# A minibinder against the ribonuclease VapC

A tyrosine near the start of the target, the ribonuclease VapC, offers both its ring and its backbone to a loop of an 87-residue minibinder. All structures and binding effects here are computed, and none has been tested experimentally.

Target sequence: MKVFIDTSVLIRHYYGVDKSIRLLNFALNENDAVISPNVIEETFFKLLYIETERLFGKTGKYAVKDRFLKHREKFRSVEKYIVGFIIENVESGIIELLNVNSEILRKSVEIGFNYGLLPNDALIAAACKHYGIKKIATFDDDFRKVDFLEIITLHE

Starting binder: MKKEELKEKLKELTKKLADKYFKDKEELRKALIEKVNEAIEKENVEKAMKVFAKHFAQLPGINVDLWDDIEEFREVLKKLKEELEKE

Structure prediction before any mutation:
Amino acid sequence: MKVFIDTSVLIRHYYGVDKSIRLLNFALNENDAVISPNVIEETFFKLLYIETERLFGKTGKYAVKDRFLKHREKFRSVEKYIVGFIIENVESGIIELLNVNSEILRKSVEIGFNYGLLPNDALIAAACKHYGIKKIATFDDDFRKVDFLEIITLHE
Amino acid sequence: MKKEELKEKLKELTKKLADKYFKDKEELRKALIEKVNEAIEKENVEKAMKVFAKHFAQLPGINVDLWDDIEEFREVLKKLKEELEKE
Repeated sequence: MKVFIDTSVLIRHYYGVDKSIRLLNFALNENDAVISPNVIEETFFKLLYIETERLFGKTGKYAVKDRFLKHREKFRSVEKYIVGFIIENVESGIIELLNVNSEILRKSVEIGFNYGLLPNDALIAAACKHYGIKKIATFDDDFRKVDFLEIITLHE
Repeated sequence: MKKEELKEKLKELTKKLADKYFKDKEELRKALIEKVNEAIEKENVEKAMKVFAKHFAQLPGINVDLWDDIEEFREVLKKLKEELEKE
């Protein structure tokens, strides 16, 4: 069974949130973990944003660009996670990276308007529908209104 | 480097990493060593990589040393795969 891994799970895995570690391991060990290209890009940006706030304090959205460009060495943990965990597991076949084509992009706009999803979540839902993926690991409640997706719930 | 030397190197790296990262998680540490060593002995490179990667997914991603250490294991495993393809 394929389980789509949302950005919110990867962000929390990076910071060691126990529930996210369990969700990710459920997807990897008992299922087939899948992601889409936008999840990788969103994870990268959000980790840079969170790390900017952690390292330099809250300085607004434009501070991420300035801090990253001037202090790239302080963000190496993000680079190592994106490449060493996510991309390497895609290349070794442990995580499947879904292709996104114009058909999926068209469907994502339709789904976004029909379900009230912002573009990134709409793209995830559209990719899942296109490839017949019915289960998603996420902490984003917006997916609850998507009637063709089941949010994974771990039993204690 | 010959096949048997690569297999021994992989077992050494596996034990080193298991001891370093799973010191306080004895069951996970033992399972990692046993399952990866078994896959290496059976020359099942794909299973060795899968077991290895899945165990380390149980650790927080922020640990930059972890991903560098894992890269070393991946490089040696790739060399083993190449040697097995020559047979």

That tyrosine is Y14. The binder's loop, residues 59–62, hydrogen-bonds to it and to target H13. Binder helix 3 lies by target N25, L28 and N29, while helix 4 covers target K80, Y81, G84 and F85. Every substitution is made in the template, the best binder so far, which is initially the starting sequence.

## Q58→M/G61→K

Q: Where does Q58→M/G61→K stand relative to the template?

A: Far behind in predicted binding, with no reliable placement on the target. In the template, Q58 rests on target N25, and the backbone of G61 hydrogen-bonds to target H13 and Y14. A lysine may not fit so close an approach, though the methionine could also contribute.

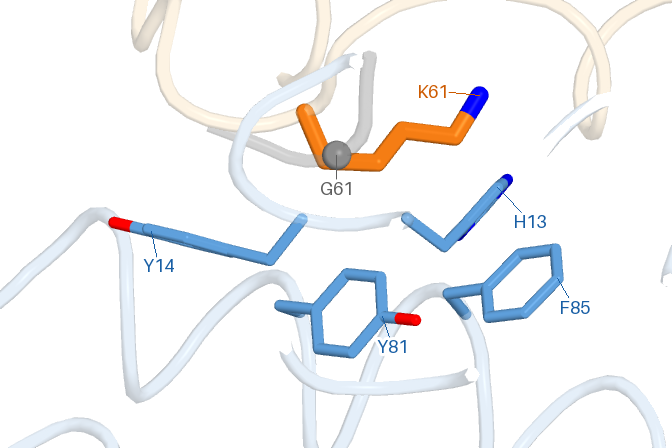
G61→K near target H13, Y14, Y81 and F85, with the old side chain gray, the new one orange and target residues blue. The close-ups each come from a single predicted structure, whose polar contacts are dashed; only those that persist from model to model count as bonds in the text.

## A53→K/I62→N

Q: If the binder carries A53→K/I62→N, does binding strengthen?

A: No, predicted binding stays about the same, and the template is unchanged. Helix 3's A53 only grazes the target, whereas K53 forms a salt bridge with target E88 and a hydrogen bond to S92. N62 keeps the hold on target Y14 and trades packing on Y15 for a backbone hydrogen bond to S77. The added polar contacts may only repay the cost of shedding water.

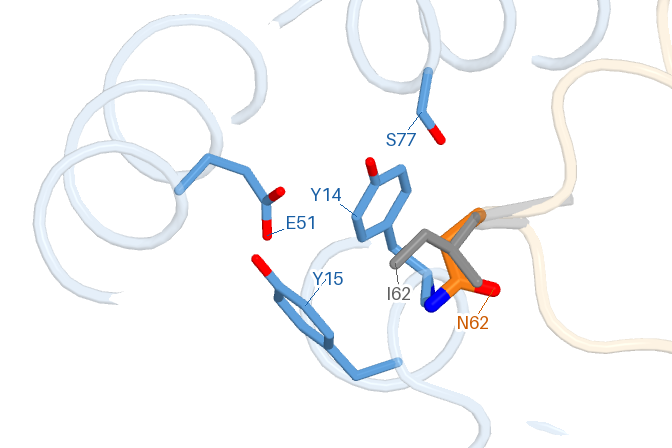
I62→N with target Y14, Y15, E51 and S77.

## P60→T/G61→S/I62→W

Q: Tighter or looser after P60→T/G61→S/I62→W?

A: Much looser, by prediction, and no convincing complex emerges. The template's P60 lies against target G16, and I62 against Y14 and Y15. Removing proline's rigidity while enlarging the next two residues plausibly disrupts the loop's backbone pairing.

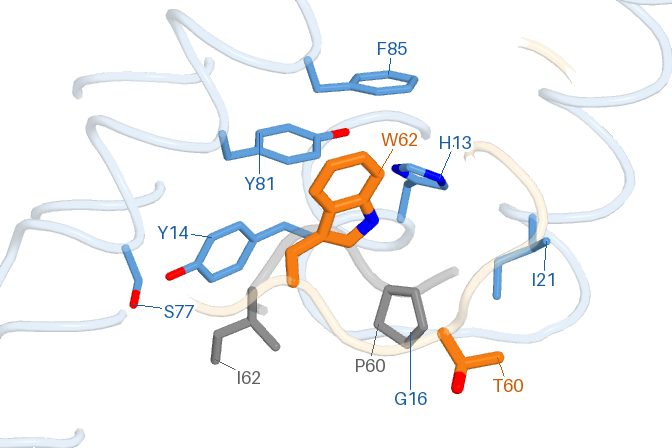
I62→W and P60→T with target H13, Y14, G16, I21, S77, Y81 and F85.

## K50→A/G61→A/I62→T

Q: Imagine the template with K50→A/G61→A/I62→T. How does its affinity compare?

A: Predicted affinity is far lower, and the binding position is uncertain. Helix 3's K50 only brushes target I94, so suspicion falls on the loop. Even alanine's methyl group may be too much at 61, although the polar threonine at 62 could share the blame.

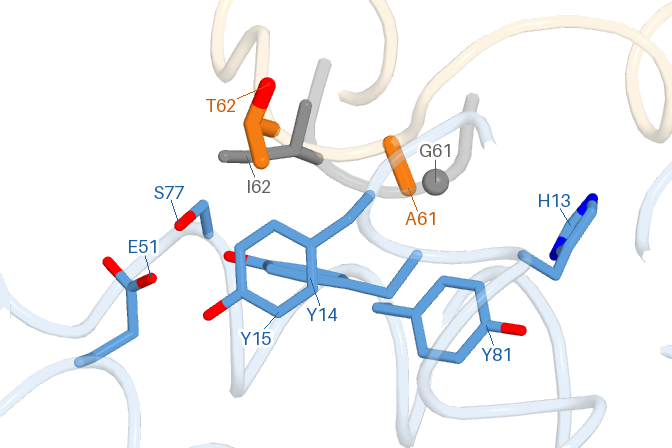
I62→T and G61→A with target H13, Y14, Y15, E51, S77 and Y81.

## W67→V/R74→K

Q: Which way does binding move with W67→V/R74→K?

A: Sharply downward in the prediction, which finds no dependable docking. On helix 4, W67 spreads over target K80, Y81, G84 and F85, while R74 hydrogen-bonds to the G84 backbone and leans on E88. Glycine leaves room on a helix surface for a flat ring, which valine probably cannot fill. Lysine also has fewer hydrogen-bonding options than arginine.

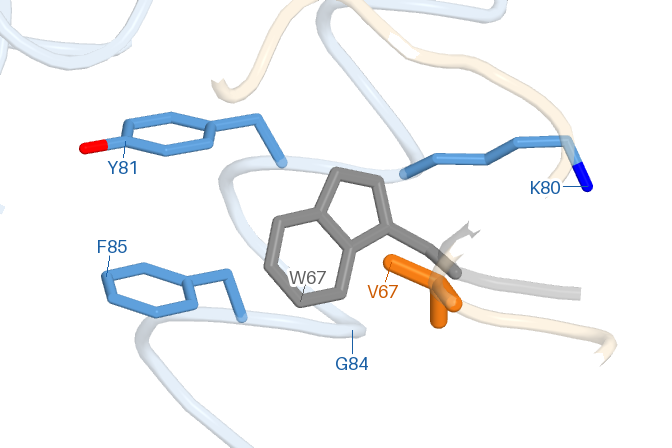
W67→V with target K80, Y81, G84 and F85.

## G61→I/I62→P/V64→Y

Q: Does the binder bind better with G61→I/I62→P/V64→Y?

A: No, it is predicted to bind far worse, without settling into a credible complex. Isoleucine adds bulk at 61, and proline removes the backbone NH at 62, where the loop pairs with target Y14. Tyrosine may also crowd target S77 and K80, which V64 touches.

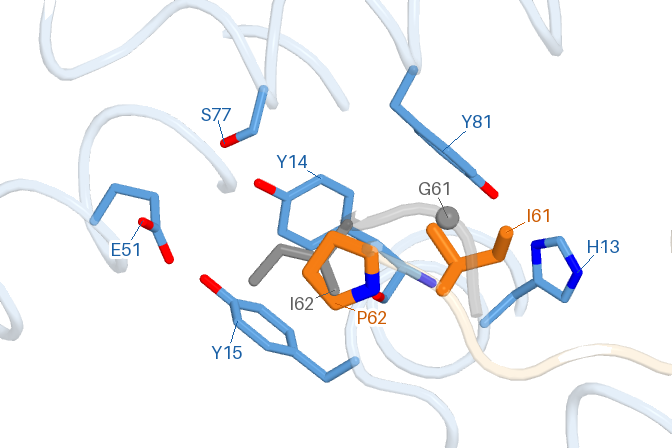
G61→I and I62→P with target H13, Y14, Y15, E51, S77 and Y81.

## A57→V/I62→N

Q: Where does A57→V/I62→N place against the template?

A: Ahead in predicted binding, so this design becomes the template. Helix 3's A57 packs only on target F85. V57 also reaches L24, N25 and L28, while keeping the backbone bond to H13. N62 again holds target Y14 and bonds to S77. Better filling of a mostly hydrophobic patch is a likely explanation, though valine is not tested alone.

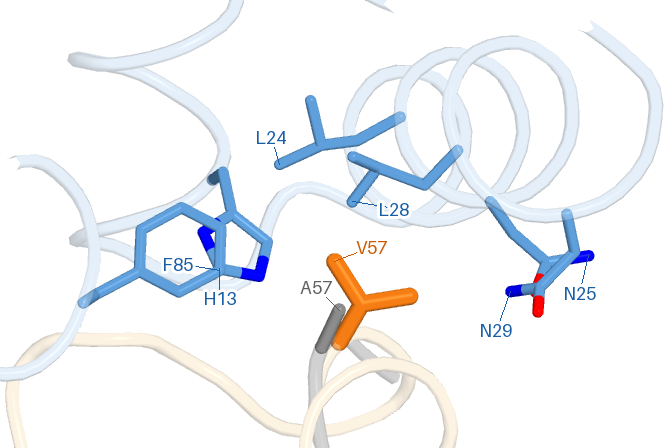
A57→V with target H13, L24, N25, L28, N29 and F85.

## K50→Y/Q58→A

Q: Would K50→Y/Q58→A make binding stronger?

A: No, it is expected to weaken. Y50 lies on target I94 just as the lysine does, and A58 loses glutamine's faint touch on target N25. Binder E71 even gains a salt bridge to target K80, so the contacts do not readily explain the decline.

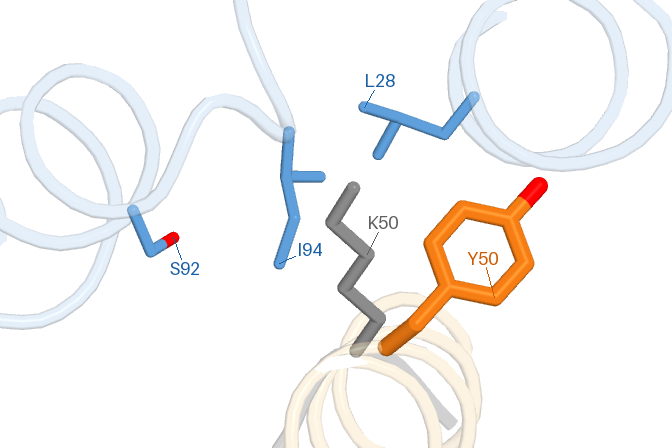
K50→Y with target L28, S92 and I94.

## A53→S/P60→V/V64→H

Q: Is the grip tighter or looser with A53→S/P60→V/V64→H?

A: Far looser, as modelled. S53 remains marginal, V60 still meets target G16, and H64 extends from target S77 to R76 and K80. However, binder G61 loses its backbone bond to target Y14, and binder K54 its backbone bond to N29. Proline may help hold the loop in position.

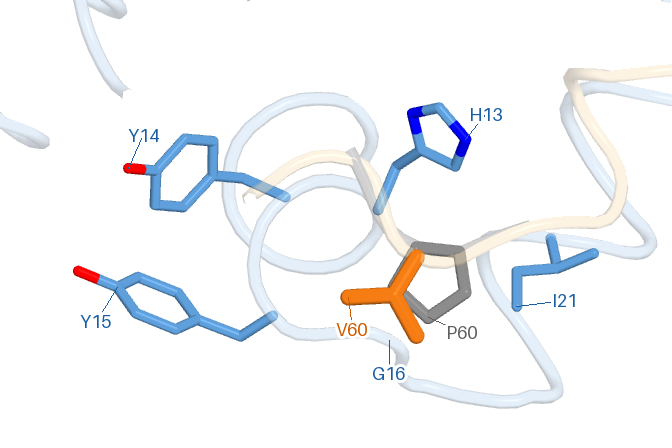
P60→V with target H13, Y14, Y15, G16 and I21.

## Q58→W/N62→F

Q: Suppose the template gains only Q58→W/N62→F. What happens to affinity?

A: Computed affinity is much lower. W58 packs on target I21 and N25, which glutamine hardly reaches, and F62 adds target Y15. But the bond from 62 to target S77 disappears, as does binder K54's backbone bond to N29. The large rings may shift the binder's seating.

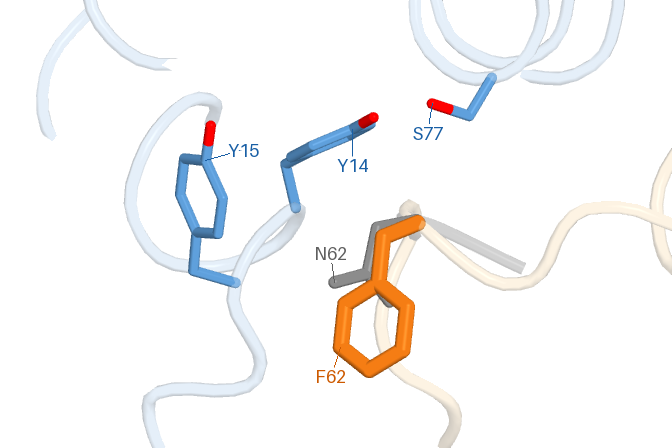
N62→F with target Y14, Y15 and S77.

## K54→R/V57→Q/N62→L

Q: If the template acquires K54→R/V57→Q/N62→L, which way does binding go?

A: Steeply downward, by prediction. On helix 3, R54 still touches target N29 but lacks lysine's hydrogen bonds to L28 and N29 and its contact with I94. Q57 loses target L24 and N25, and L62 loses S77. A polar amide probably suits the patch at 57 poorly, but all three positions give something up.

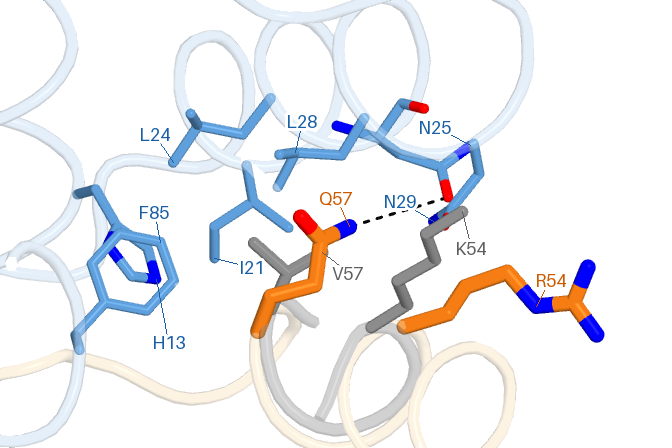
V57→Q and K54→R with target H13, I21, L24, N25, L28, N29 and F85.

## E46→F/F56→L/Q58→N

Q: Does E46→F/F56→L/Q58→N improve binding?

A: Yes, predicted binding is better, and these helix 3 substitutions join V57 and N62 in the template. N58 hydrogen-bonds to target N25, which the longer glutamine only skims. F46 and L56 come just within reach of target S92 and H13, respectively, so any effect of theirs may be indirect. Binder M49 now packs on target S92 and binder E71 pairs with K80, though binder K54 leaves I94. No single substitution can be credited.

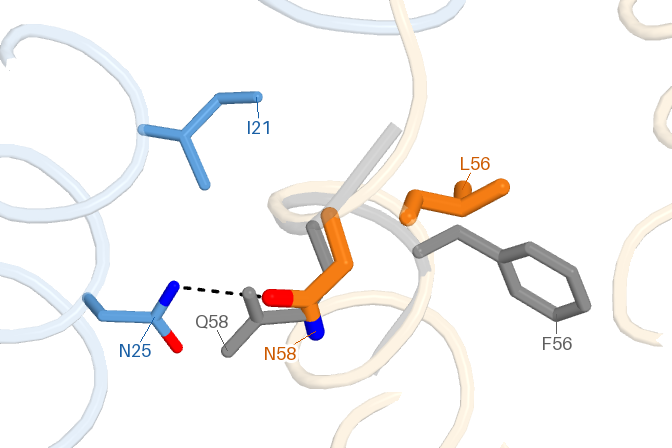
Q58→N and F56→L with target I21 and N25.

## F46→P/A53→D/N62→H

Q: How does F46→P/A53→D/N62→H rank beside the template?

A: Behind it in predicted binding. A53 now packs on target I94, whereas D53 puts a negative charge beside target E88, a likely repulsion. Proline may distort helix 3, consistent with binder M49 leaving target S92. H62 keeps hold of target Y14 and adds a hydrogen bond to its backbone.

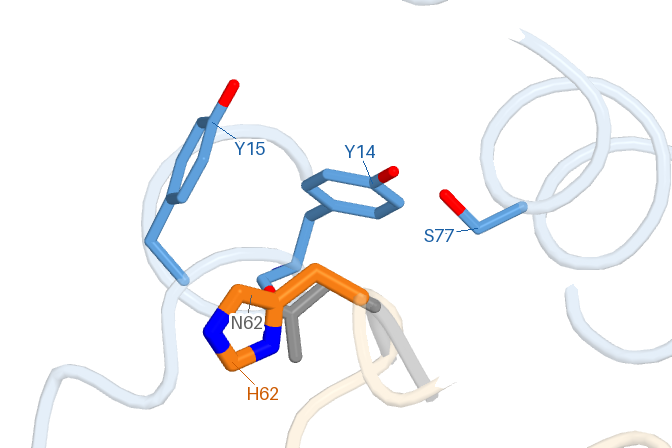
N62→H with target Y14, Y15 and S77.

## K50→M/L59→V

Q: With K50→M/L59→V, does binding get stronger?

A: No, it is predicted to weaken greatly. M50 packs more fully on target I94, and V59 keeps the backbone bond to target H13. Binder E71 loses its salt bridge to target K80, but the contacts hardly account for so large a drop. Leucine may support the loop from within the binder.

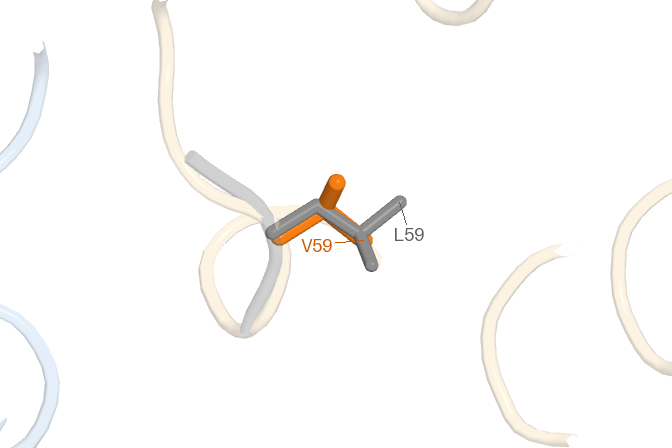
L59→V, with no target residue near enough to be drawn.

## F46→N/V57→A/V64→E

Q: Tighter or looser once F46→N/V57→A/V64→E is in place?

A: Looser, according to the prediction. A57 keeps target L24 but loses N25 and F85, and N46 makes no lasting contact. E64 forms a salt bridge with target K80 while binder E71 loses its own, so that gain may be merely an exchange. The result fits a preference for valine at 57.

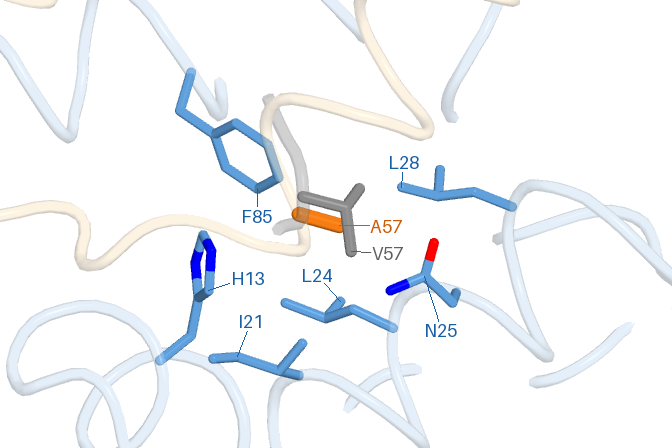
V57→A with target H13, I21, L24, N25, L28 and F85.

## N62→F/W67→Q/E71→S

Q: Picture the template with N62→F/W67→Q/E71→S. How does affinity compare?

A: It is predicted to be far lower. Q67 touches only target K80, giving up Y81, G84 and F85, and S71 abandons the salt bridge to K80. F62 adds packing on target Y15, apparently too little to offset what helix 4 loses.

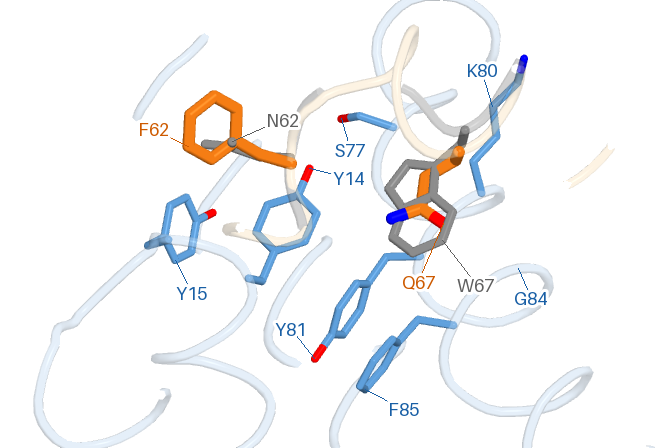
W67→Q and N62→F with target Y14, Y15, S77, K80, Y81, G84 and F85.

## V57→E/G61→N/N62→H

Q: In which direction does V57→E/G61→N/N62→H push binding?

A: Far downward in the model, which cannot place the binder with confidence. Glutamate would bring a charge to valine's site by target L24 and F85. Asparagine adds a side chain where G61 meets target H13 and Y14. Either could be responsible, while H62 has sat against target Y14 in an earlier design.

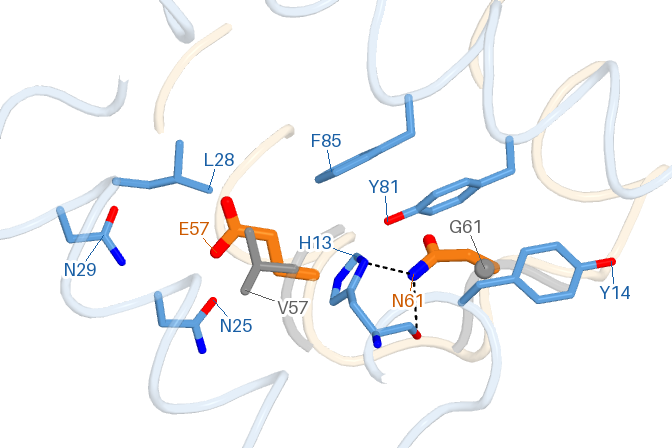
V57→E and G61→N with target H13, Y14, N25, L28, N29, Y81 and F85.

## N62→Y/W67→Y/E71→S

Q: Is the target bound better with N62→Y/W67→Y/E71→S?

A: No, predicted binding is worse. Y67 covers the same target residues as tryptophan, and Y62 adds target Y15, but S71 again drops the salt bridge to K80. The decline is milder than in the Q67 design, suggesting that a ring matters at 67, although position 62 differs too.

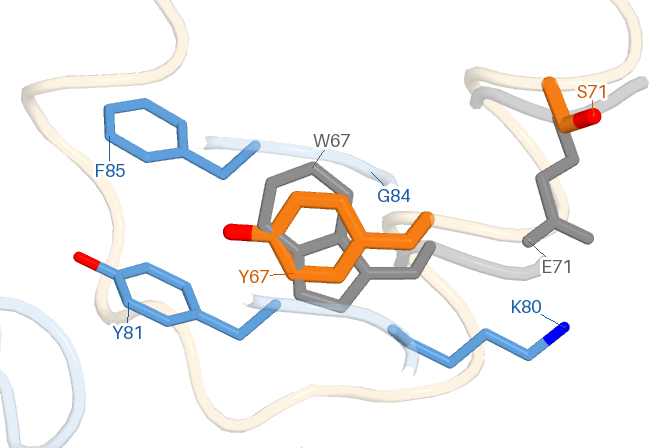
W67→Y and E71→S with target K80, Y81, G84 and F85.

## What VapC asks of a binder

The best design carries E46→F/F56→L/A57→V/Q58→N/I62→N. It is predicted to bind far better than the starting binder, with a confidently modelled interface.

Final binder: MKKEELKEKLKELTKKLADKYFKDKEELRKALIEKVNEAIEKENVFKAMKVFAKHLVNLPGNNVDLWDDIEEFREVLKKLKEELEKE

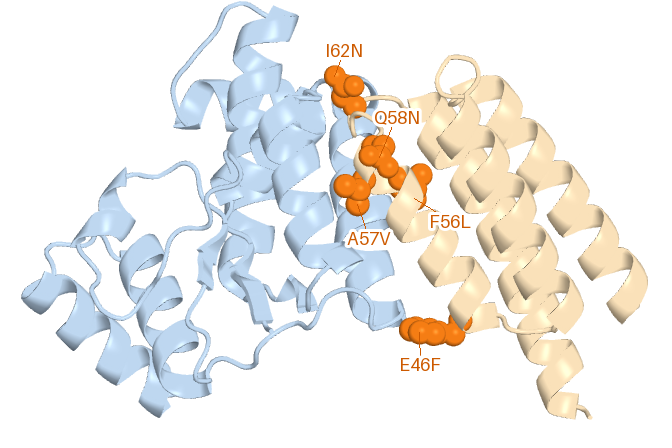
The final complex, with the target pale blue, the binder pale orange and side chains that differ from the start shown as orange spheres.

Because substitutions come in groups, preferences at single positions are inferences. The predictions favor a loop that pairs its backbone with target H13 and Y14, using L59, P60, G61 and asparagine at 62. Every design that replaces G61 loses a reliable binding position.

On binder helix 3, they favor a compact hydrophobic valine at 57 against target L24 and F85, asparagine at 58 to bond with N25, and lysine at 54 beside N29. On helix 4, they favor a broad aromatic ring at 67, preferably tryptophan, over target K80, Y81, G84 and F85. The best design supports it with the acidic D68 and E71 at target K80, and R74 at G84 and E88.

The predictions argue against any side chain at 61, polar or charged residues at 57, an acid facing target E88, a small or nonaromatic residue at 67, and large rings at 62. Extra contacts appear to help little when the loop's pairing or the core packing suffers.